User: The target is a GNAT family acetyltransferase from Solobacterium.

Target sequence: MEIRFEENGAKAYNDEGKEVGLCEYYEKDGKWVLNHTVVDPSMKGQGIAGKLLDCVLEHAREKKVKIVPECSYVAHAFEKNPALKEEFE

Starting nanobody, numbered sequentially along the chain: EVKLVESGGGLVQPGGSLRLSCAASGRISHVIVMGWYRQTPGKQRDLVAGITMFGTTNYGDSVKGRFTISRDNTKNTVYLQMNSLKPEDTAVYYCAAFVLYEGTDYTSFYWGQGTQVTVSS

Predicted complex (target, then binder):
Amino acid sequence: MEIRFEENGAKAYNDEGKEVGLCEYYEKDGKWVLNHTVVDPSMKGQGIAGKLLDCVLEHAREKKVKIVPECSYVAHAFEKNPALKEEFE
Amino acid sequence: EVKLVESGGGLVQPGGSLRLSCAASGRISHVIVMGWYRQTPGKQRDLVAGITMFGTTNYGDSVKGRFTISRDNTKNTVYLQMNSLKPEDTAVYYCAAFVLYEGTDYTSFYWGQGTQVTVSS
Repeated sequence: MEIRFEENGAKAYNDEGKEVGLCEYYEKDGKWVLNHTVVDPSMKGQGIAGKLLDCVLEHAREKKVKIVPECSYVAHAFEKNPALKEEFE
Repeated sequence: EVKLVESGGGLVQPGGSLRLSCAASGRISHVIVMGWYRQTPGKQRDLVAGITMFGTTNYGDSVKGRFTISRDNTKNTVYLQMNSLKPEDTAVYYCAAFVLYEGTDYTSFYWGQGTQVTVSS
């Protein structure tokens, strides 16, 4: 399983190269609005949503871009880790 | 809001084929799962086939090997190719979709109006 940062977000690929998840954003007012995180039900329990978010956050950090956590998964991750909330909001 | 439009039902002889299609339209970011259920009088709706936005398929046991589900994500459209049709396949076929709304994290499940498939000589 591989995570790739692509245009407008991160995507997860299984060992056969098939897309099985995404964490996407759109740009607004110089920020990345993380609006959707979707993982194929066949891949449940493998922490893929977290890996997708980590990929997006790492690239946002490199570009010094702030995050609007519109997606409930991302909003919850920020609440569980106040350091991320402080870094990106 | 979201609308499911079905087509392709009808009358066919045993051993024949039909192709159903269903298009989802409206304020949609992703159609996470699309599929088909069927219902005969006096029974609950049974899963026929489903397909996720990533292409993972699931089939009811009675149609496995005879029916093929596919989808076109660019059109939010699902197709059901029904081959080797039998009288017991006679039912109202309902399109169903689990939809993620544009601009929100809200999801909801939608049903089409149903299309009659009749397999009879």

Reply: Every structure and binding outcome here is predicted, and none is measured.

User: True or false: the nanobody with G55K and D105S binds less tightly than the starting design.

Reply: False; it is predicted to bind more tightly, so both mutations stay. In CDR3, D105 packs against target C71 and hydrogen-bonds to S72, whereas serine only brushes target N35, E70 and C71. Position 55 grazes target K18 either way. These contacts don't explain the gain.

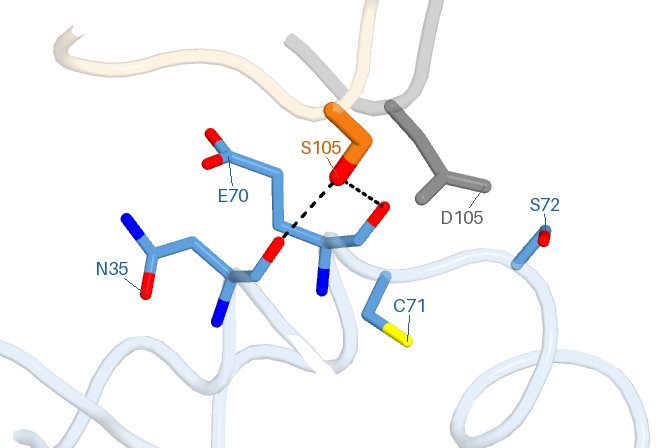
D105S, with the old side chain gray, the new one orange, and target N35, E70, C71 and S72 blue. Each close-up shows one of several predicted models, with close polar atoms joined by dashes; the text counts only contacts that most of the models share.

User: Can Y101F, E102P and Y106L be regarded as beneficial?

Reply: Yes, predicted binding improves, and all three carry forward. Position 101 still skims target H36, and the other two CDR3 positions make no lasting contact, so any effect may be indirect, perhaps through loop shape.

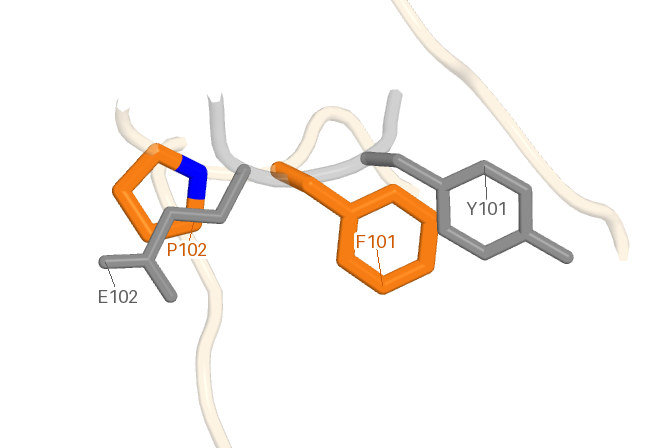
Y101F and E102P, with no target residue near enough to show.

User: How's binding affected by T52I, F54Y and S105T?

Reply: Very negatively in the prediction, so they are dropped. Beforehand, T52 in CDR2 hydrogen-bonds to target D40, F54 lies against target E19 through L22, V38 and D40, and S105 rests on target E70. Isoleucine cannot make threonine's side-chain bond, but the candidate has no reliable pose to reveal the cause.

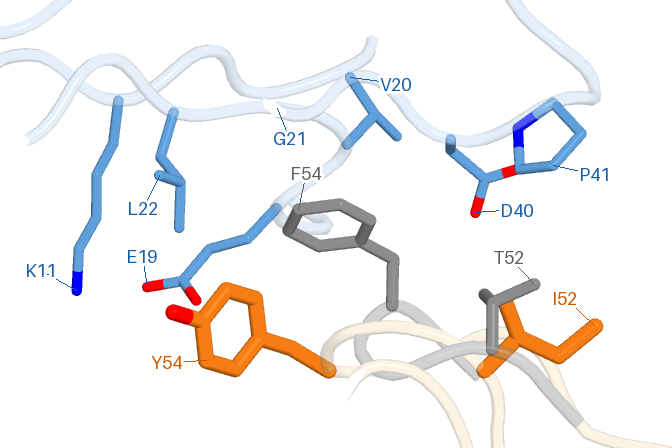
F54Y and T52I beside target E19 through L22, D40 and P41.

User: Is the candidate with S29A and V31P going to bind worse?

Reply: Yes, it is expected to, and it is set aside. In CDR1, position 29 loses a faint contact with target E24 while still grazing H36. Position 31 has no stable contact either way, though proline might distort the loop.

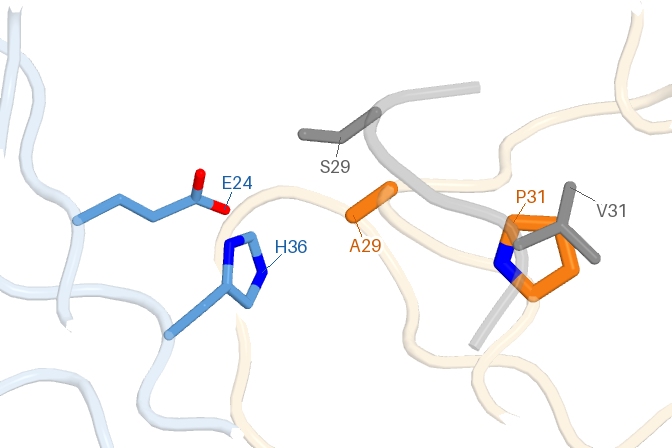
S29A and V31P with target E24 and H36.

User: Does the candidate with S29Y, F54W and K55Y hold on more tightly?

Reply: Seemingly not; its predicted grip loosens sharply, and it is discarded. S29 and K55 only brush the target, while F54 is closely packed. The larger rings may not fit, but no dependable pose emerges to confirm that.

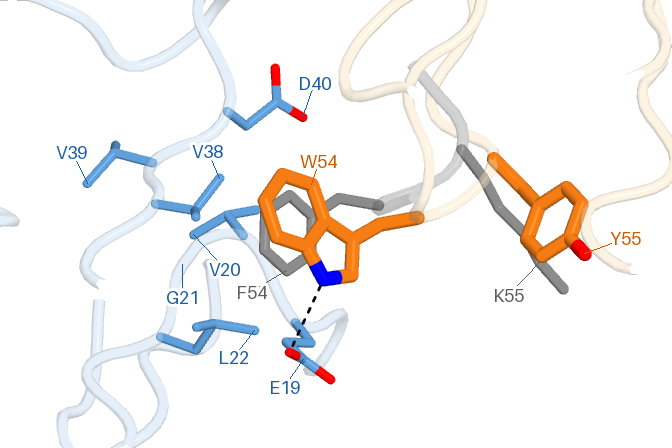
F54W and K55Y with target E19 through L22 and V38 through D40.

User: True or false: adding K55M and S105D weakens binding relative to the best design so far.

Reply: False; computed binding is roughly equal, and neither is adopted. Position 55 still grazes target K18, while 105 trades packing on target E70 for hydrogen bonds to S72. Binder S29 gains packing on target H36 and binder T56 bonds to target K18, but binder T104 loses its backbone bond to H36. These shifts may cancel.

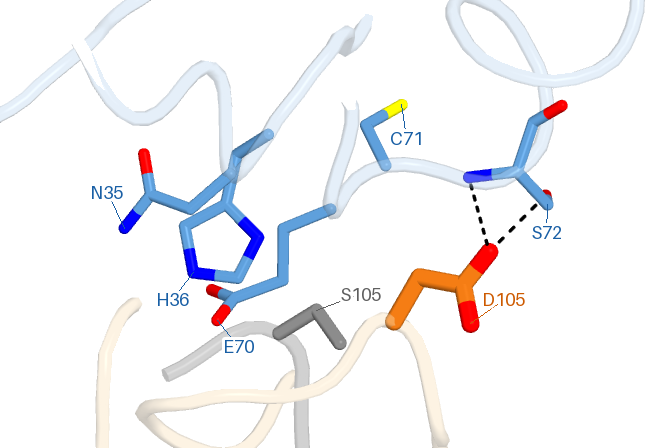
S105D with target N35, H36, E70, C71 and S72.

User: Can S29Y and H30L be considered beneficial?

Reply: No, they are predicted to be very detrimental and are rejected. Binder H30 packs against and hydrogen-bonds to target E24, and leucine offers that carboxylate no polar partner. This is only a possible cause, since the candidate cannot be placed reliably and S29Y comes along.

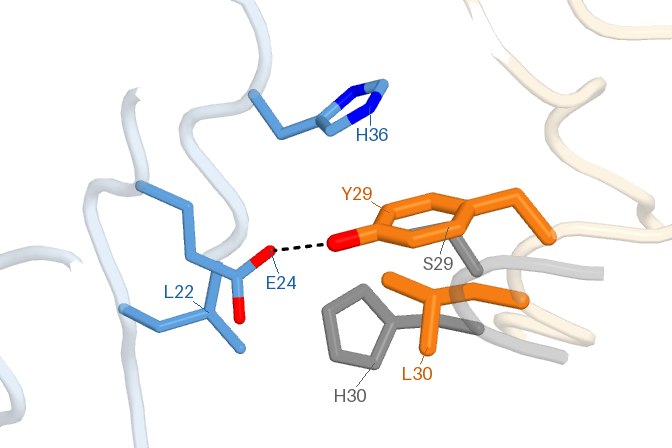
S29Y and H30L with target L22, E24 and H36.

User: How's binding affected by T57A and T107S?

Reply: Positively, by prediction, and both are kept. Neither position contacts the target steadily before or after, and binder T104 loses its backbone bond to target H36, leaving the improvement unexplained.

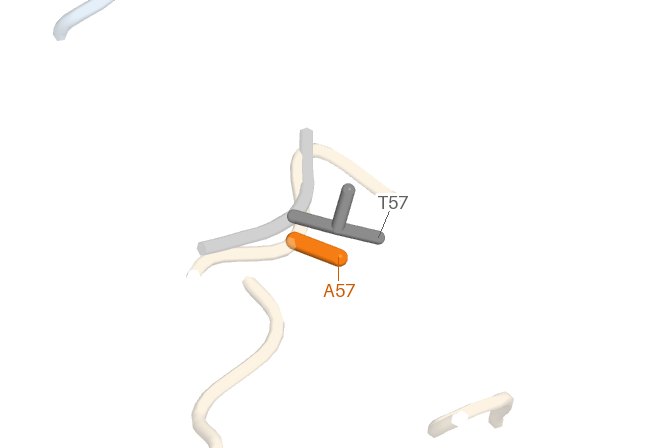
T57A, with no target residue close enough to draw.

User: Will S29A, F98E and S108G make binding worse?

Reply: No, modelled binding is better, and all three carry forward. Position 29 still skims target H36, and 98 and 108 make no lasting contact, but binder T104 regains its backbone bond to H36. S29A is evidently tolerated here, hinting that V31P drives the earlier setback.

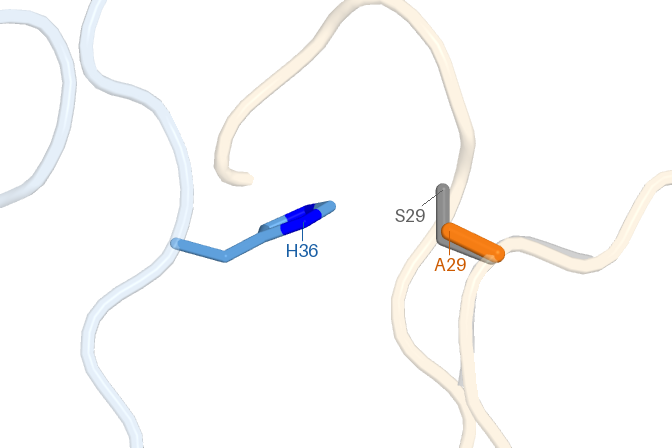
S29A beside target H36.

User: Does the candidate with T52I and L100F hold on more tightly?

Reply: Seemingly not; its computed grip is far looser, so it is dropped. Binder T52 bonds to target D40 and rests on P41, while binder L100 packs against target H36. Losing a hydroxyl or adding a bulky ring could disrupt these, though no trustworthy pose shows which.

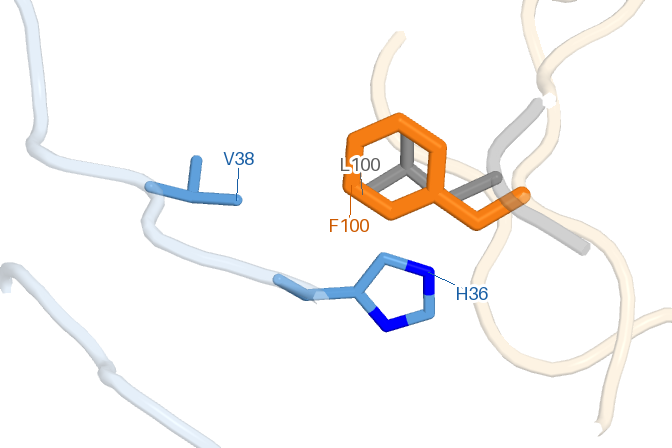
L100F with target H36 and V38.

User: True or false: the candidate with T56H and S105Y binds less tightly.

Reply: True, far less tightly in the prediction, and it is rejected. In CDR2, T56 hydrogen-bonds to target D40, whereas histidine merely brushes D40 and S42. Binder S105 by now packs against target N35, E70 and C71, with backbone-mediated hydrogen bonds to E70. Tyrosine loses those bonds and the C71 contact. Both sites may suit short hydroxyl side chains better than rings.

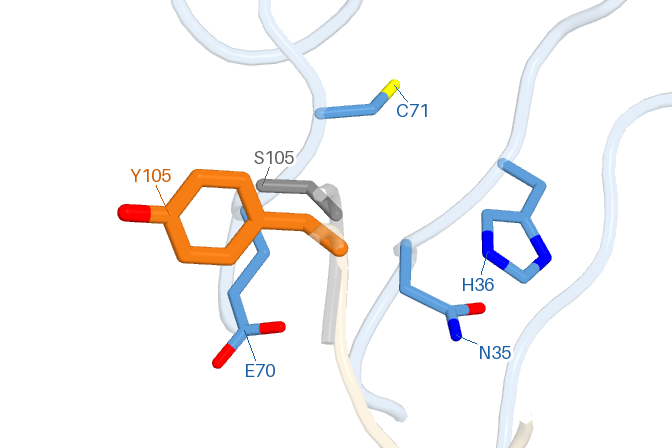
S105Y with target N35, H36, E70 and C71.

User: Can T52V and F54S be regarded as helpful?

Reply: No, they are expected to hurt binding badly, and neither stays. The pose is uncertain, but valine lacks the hydroxyl that T52 can offer target D40, and serine probably cannot cover the strand surface beneath the F54 ring.

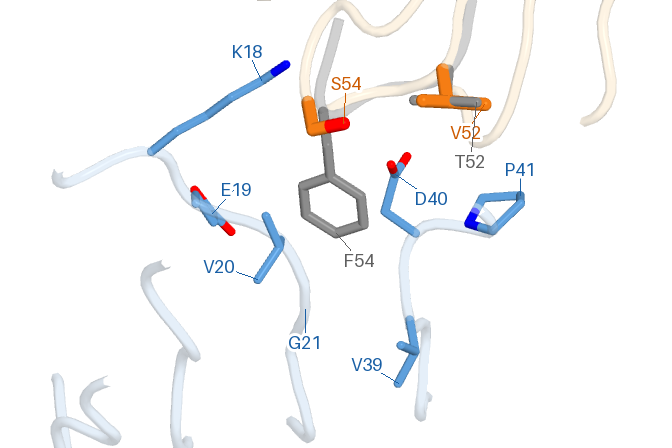
F54S and T52V laid onto the earlier design's pose, with target K18 through G21 and V39 through P41.

User: How's binding affected by L100I, F101I and S105D?

Reply: Very negatively, as modelled, so they are discarded. I100 retains packing on target H36, but position 101 loses its backbone bond there, and 105 swaps target N35 and E70 for S72. Binder I32, T52 and G103 also lose contacts with target V38, P41 and Y26, respectively. A new bond from binder T56 to target K18 apparently cannot compensate.

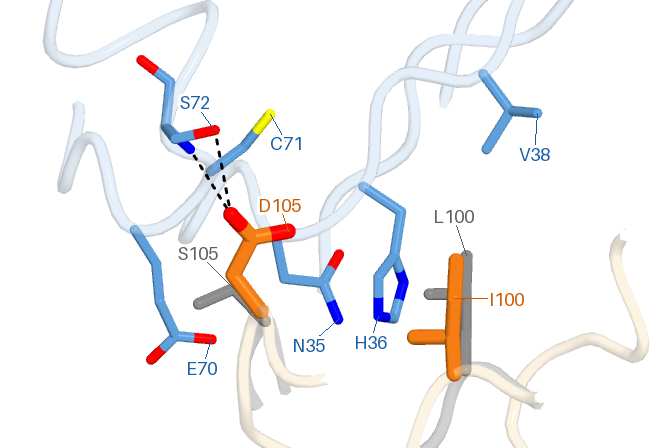
S105D and L100I with target N35, H36, V38 and E70 through S72.

User: Is the candidate with I32L and G103I going to bind worse?

Reply: No, about equally by prediction, and it is not adopted. Leucine at 32 packs against target V38 as isoleucine does. Position 103 exchanges a backbone bond to target Y26 for packing against it, possibly an even trade, while binder T52 loses its contact with target P41.

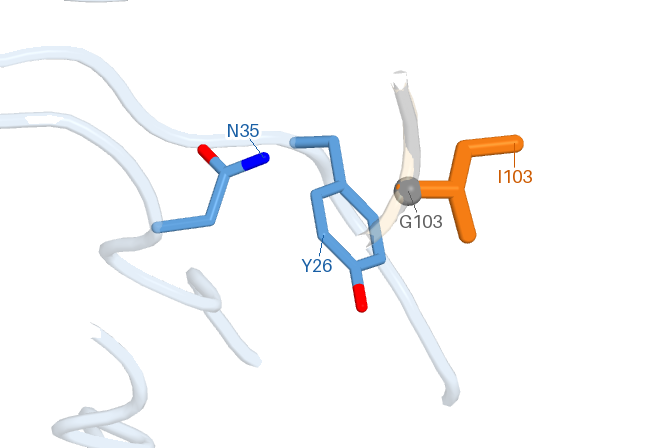
G103I with target Y26 and N35.

User: Do A29G, K55L and S105D give a tighter hold?

Reply: Seemingly not; the predicted hold is much weaker, and they are dropped. Positions 29 and 55 remain glancing contacts, while D105 again favors target S72 over E70. Binder H30 gains packing on target H36, but binder I32 leaves target V38, and binder G103 and T104 lose backbone bonds to target Y26 and N35. Aspartate may cost more now that serine has more contacts to lose.

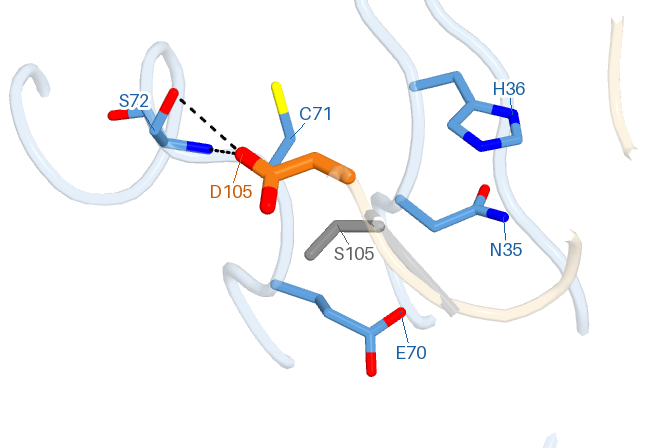
S105D beside target N35, H36 and E70 through S72.

User: True or false: F54Y and S105T weaken binding.

Reply: True, computed binding falls steeply, so neither is kept. Y54 loses the backbone bond to target K18 and the packing on L22 and V38. T105 keeps its packing but loses the hydrogen bonds to target E70. An extra hydroxyl or methyl may be enough to upset a close fit.

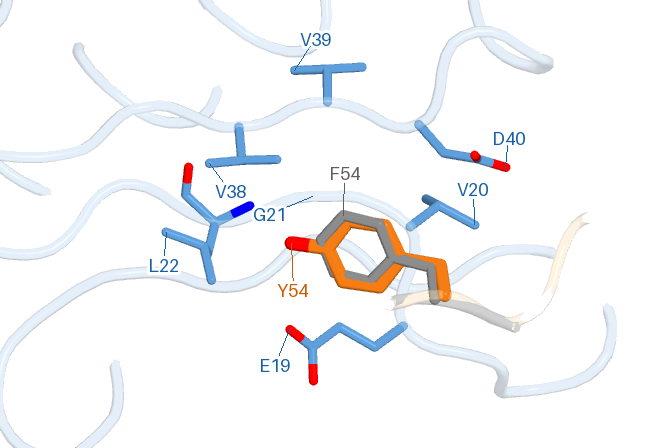
F54Y with target E19 through L22 and V38 through D40.

User: Can H30Y, F54R and S105Y be regarded as beneficial?

Reply: No, they are predicted to be highly detrimental and are rejected. No credible pose results. The tyrosines may disrupt hydrogen bonds to target E24 and E70, and charged arginine seems a poor substitute for phenylalanine against target L22 and V38.

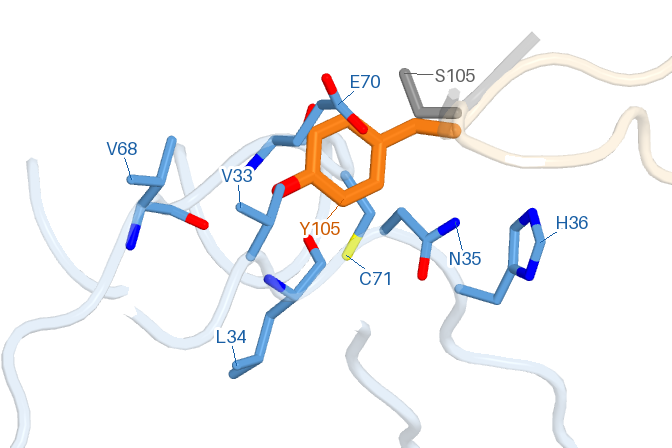
S105Y laid onto the earlier design's pose, with target V33 through H36, V68, E70 and C71.

User: Which design comes out best?

Reply: The one carrying S29A, G55K, T57A, F98E, Y101F, E102P, D105S, Y106L, T107S and S108G. It is predicted to bind far better than the start, with a confidently modelled interface.

Its sequence: EVKLVESGGGLVQPGGSLRLSCAASGRIAHVIVMGWYRQTPGKQRDLVAGITMFKTANYGDSVKGRFTISRDNTKNTVYLQMNSLKPEDTAVYYCAAEVLFPGTSLSGFYWGQGTQVTVSS

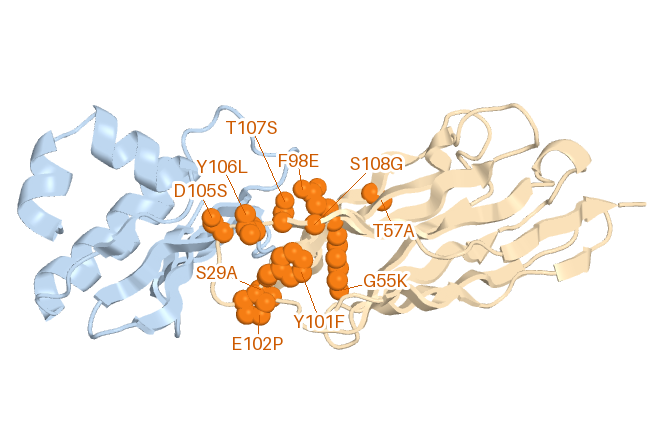
The final complex, with the target pale blue, the binder pale orange and side chains that differ from the start as orange spheres.

User: What does this target want from a binder?

Reply: The predictions favor phenylalanine at binder position 54, spread over the target strands around G21, L22 and V38, with threonines at 52 and 56 hydrogen-bonding to target D40. In CDR1, they favor histidine at 30 against target E24 and an aliphatic residue, isoleucine or leucine, at 32 against target V38.

In CDR3, they favor L100 on target H36, backbone bonds from 101, 103 and 104 to the target's Y26, N35 and H36 patch, and a small serine at 105 beside target E70. Packing at 103 appears to serve about as well as its bond.

They disfavor candidates that replace H30 or F54, remove the hydroxyls at 52 or 56, or, in most cases, enlarge 105, although grouped mutations prevent individual blame. The predicted gains come with S105 and with changes at positions making little or no contact, while the anchors at 30, 52, 54 and 56 stay intact.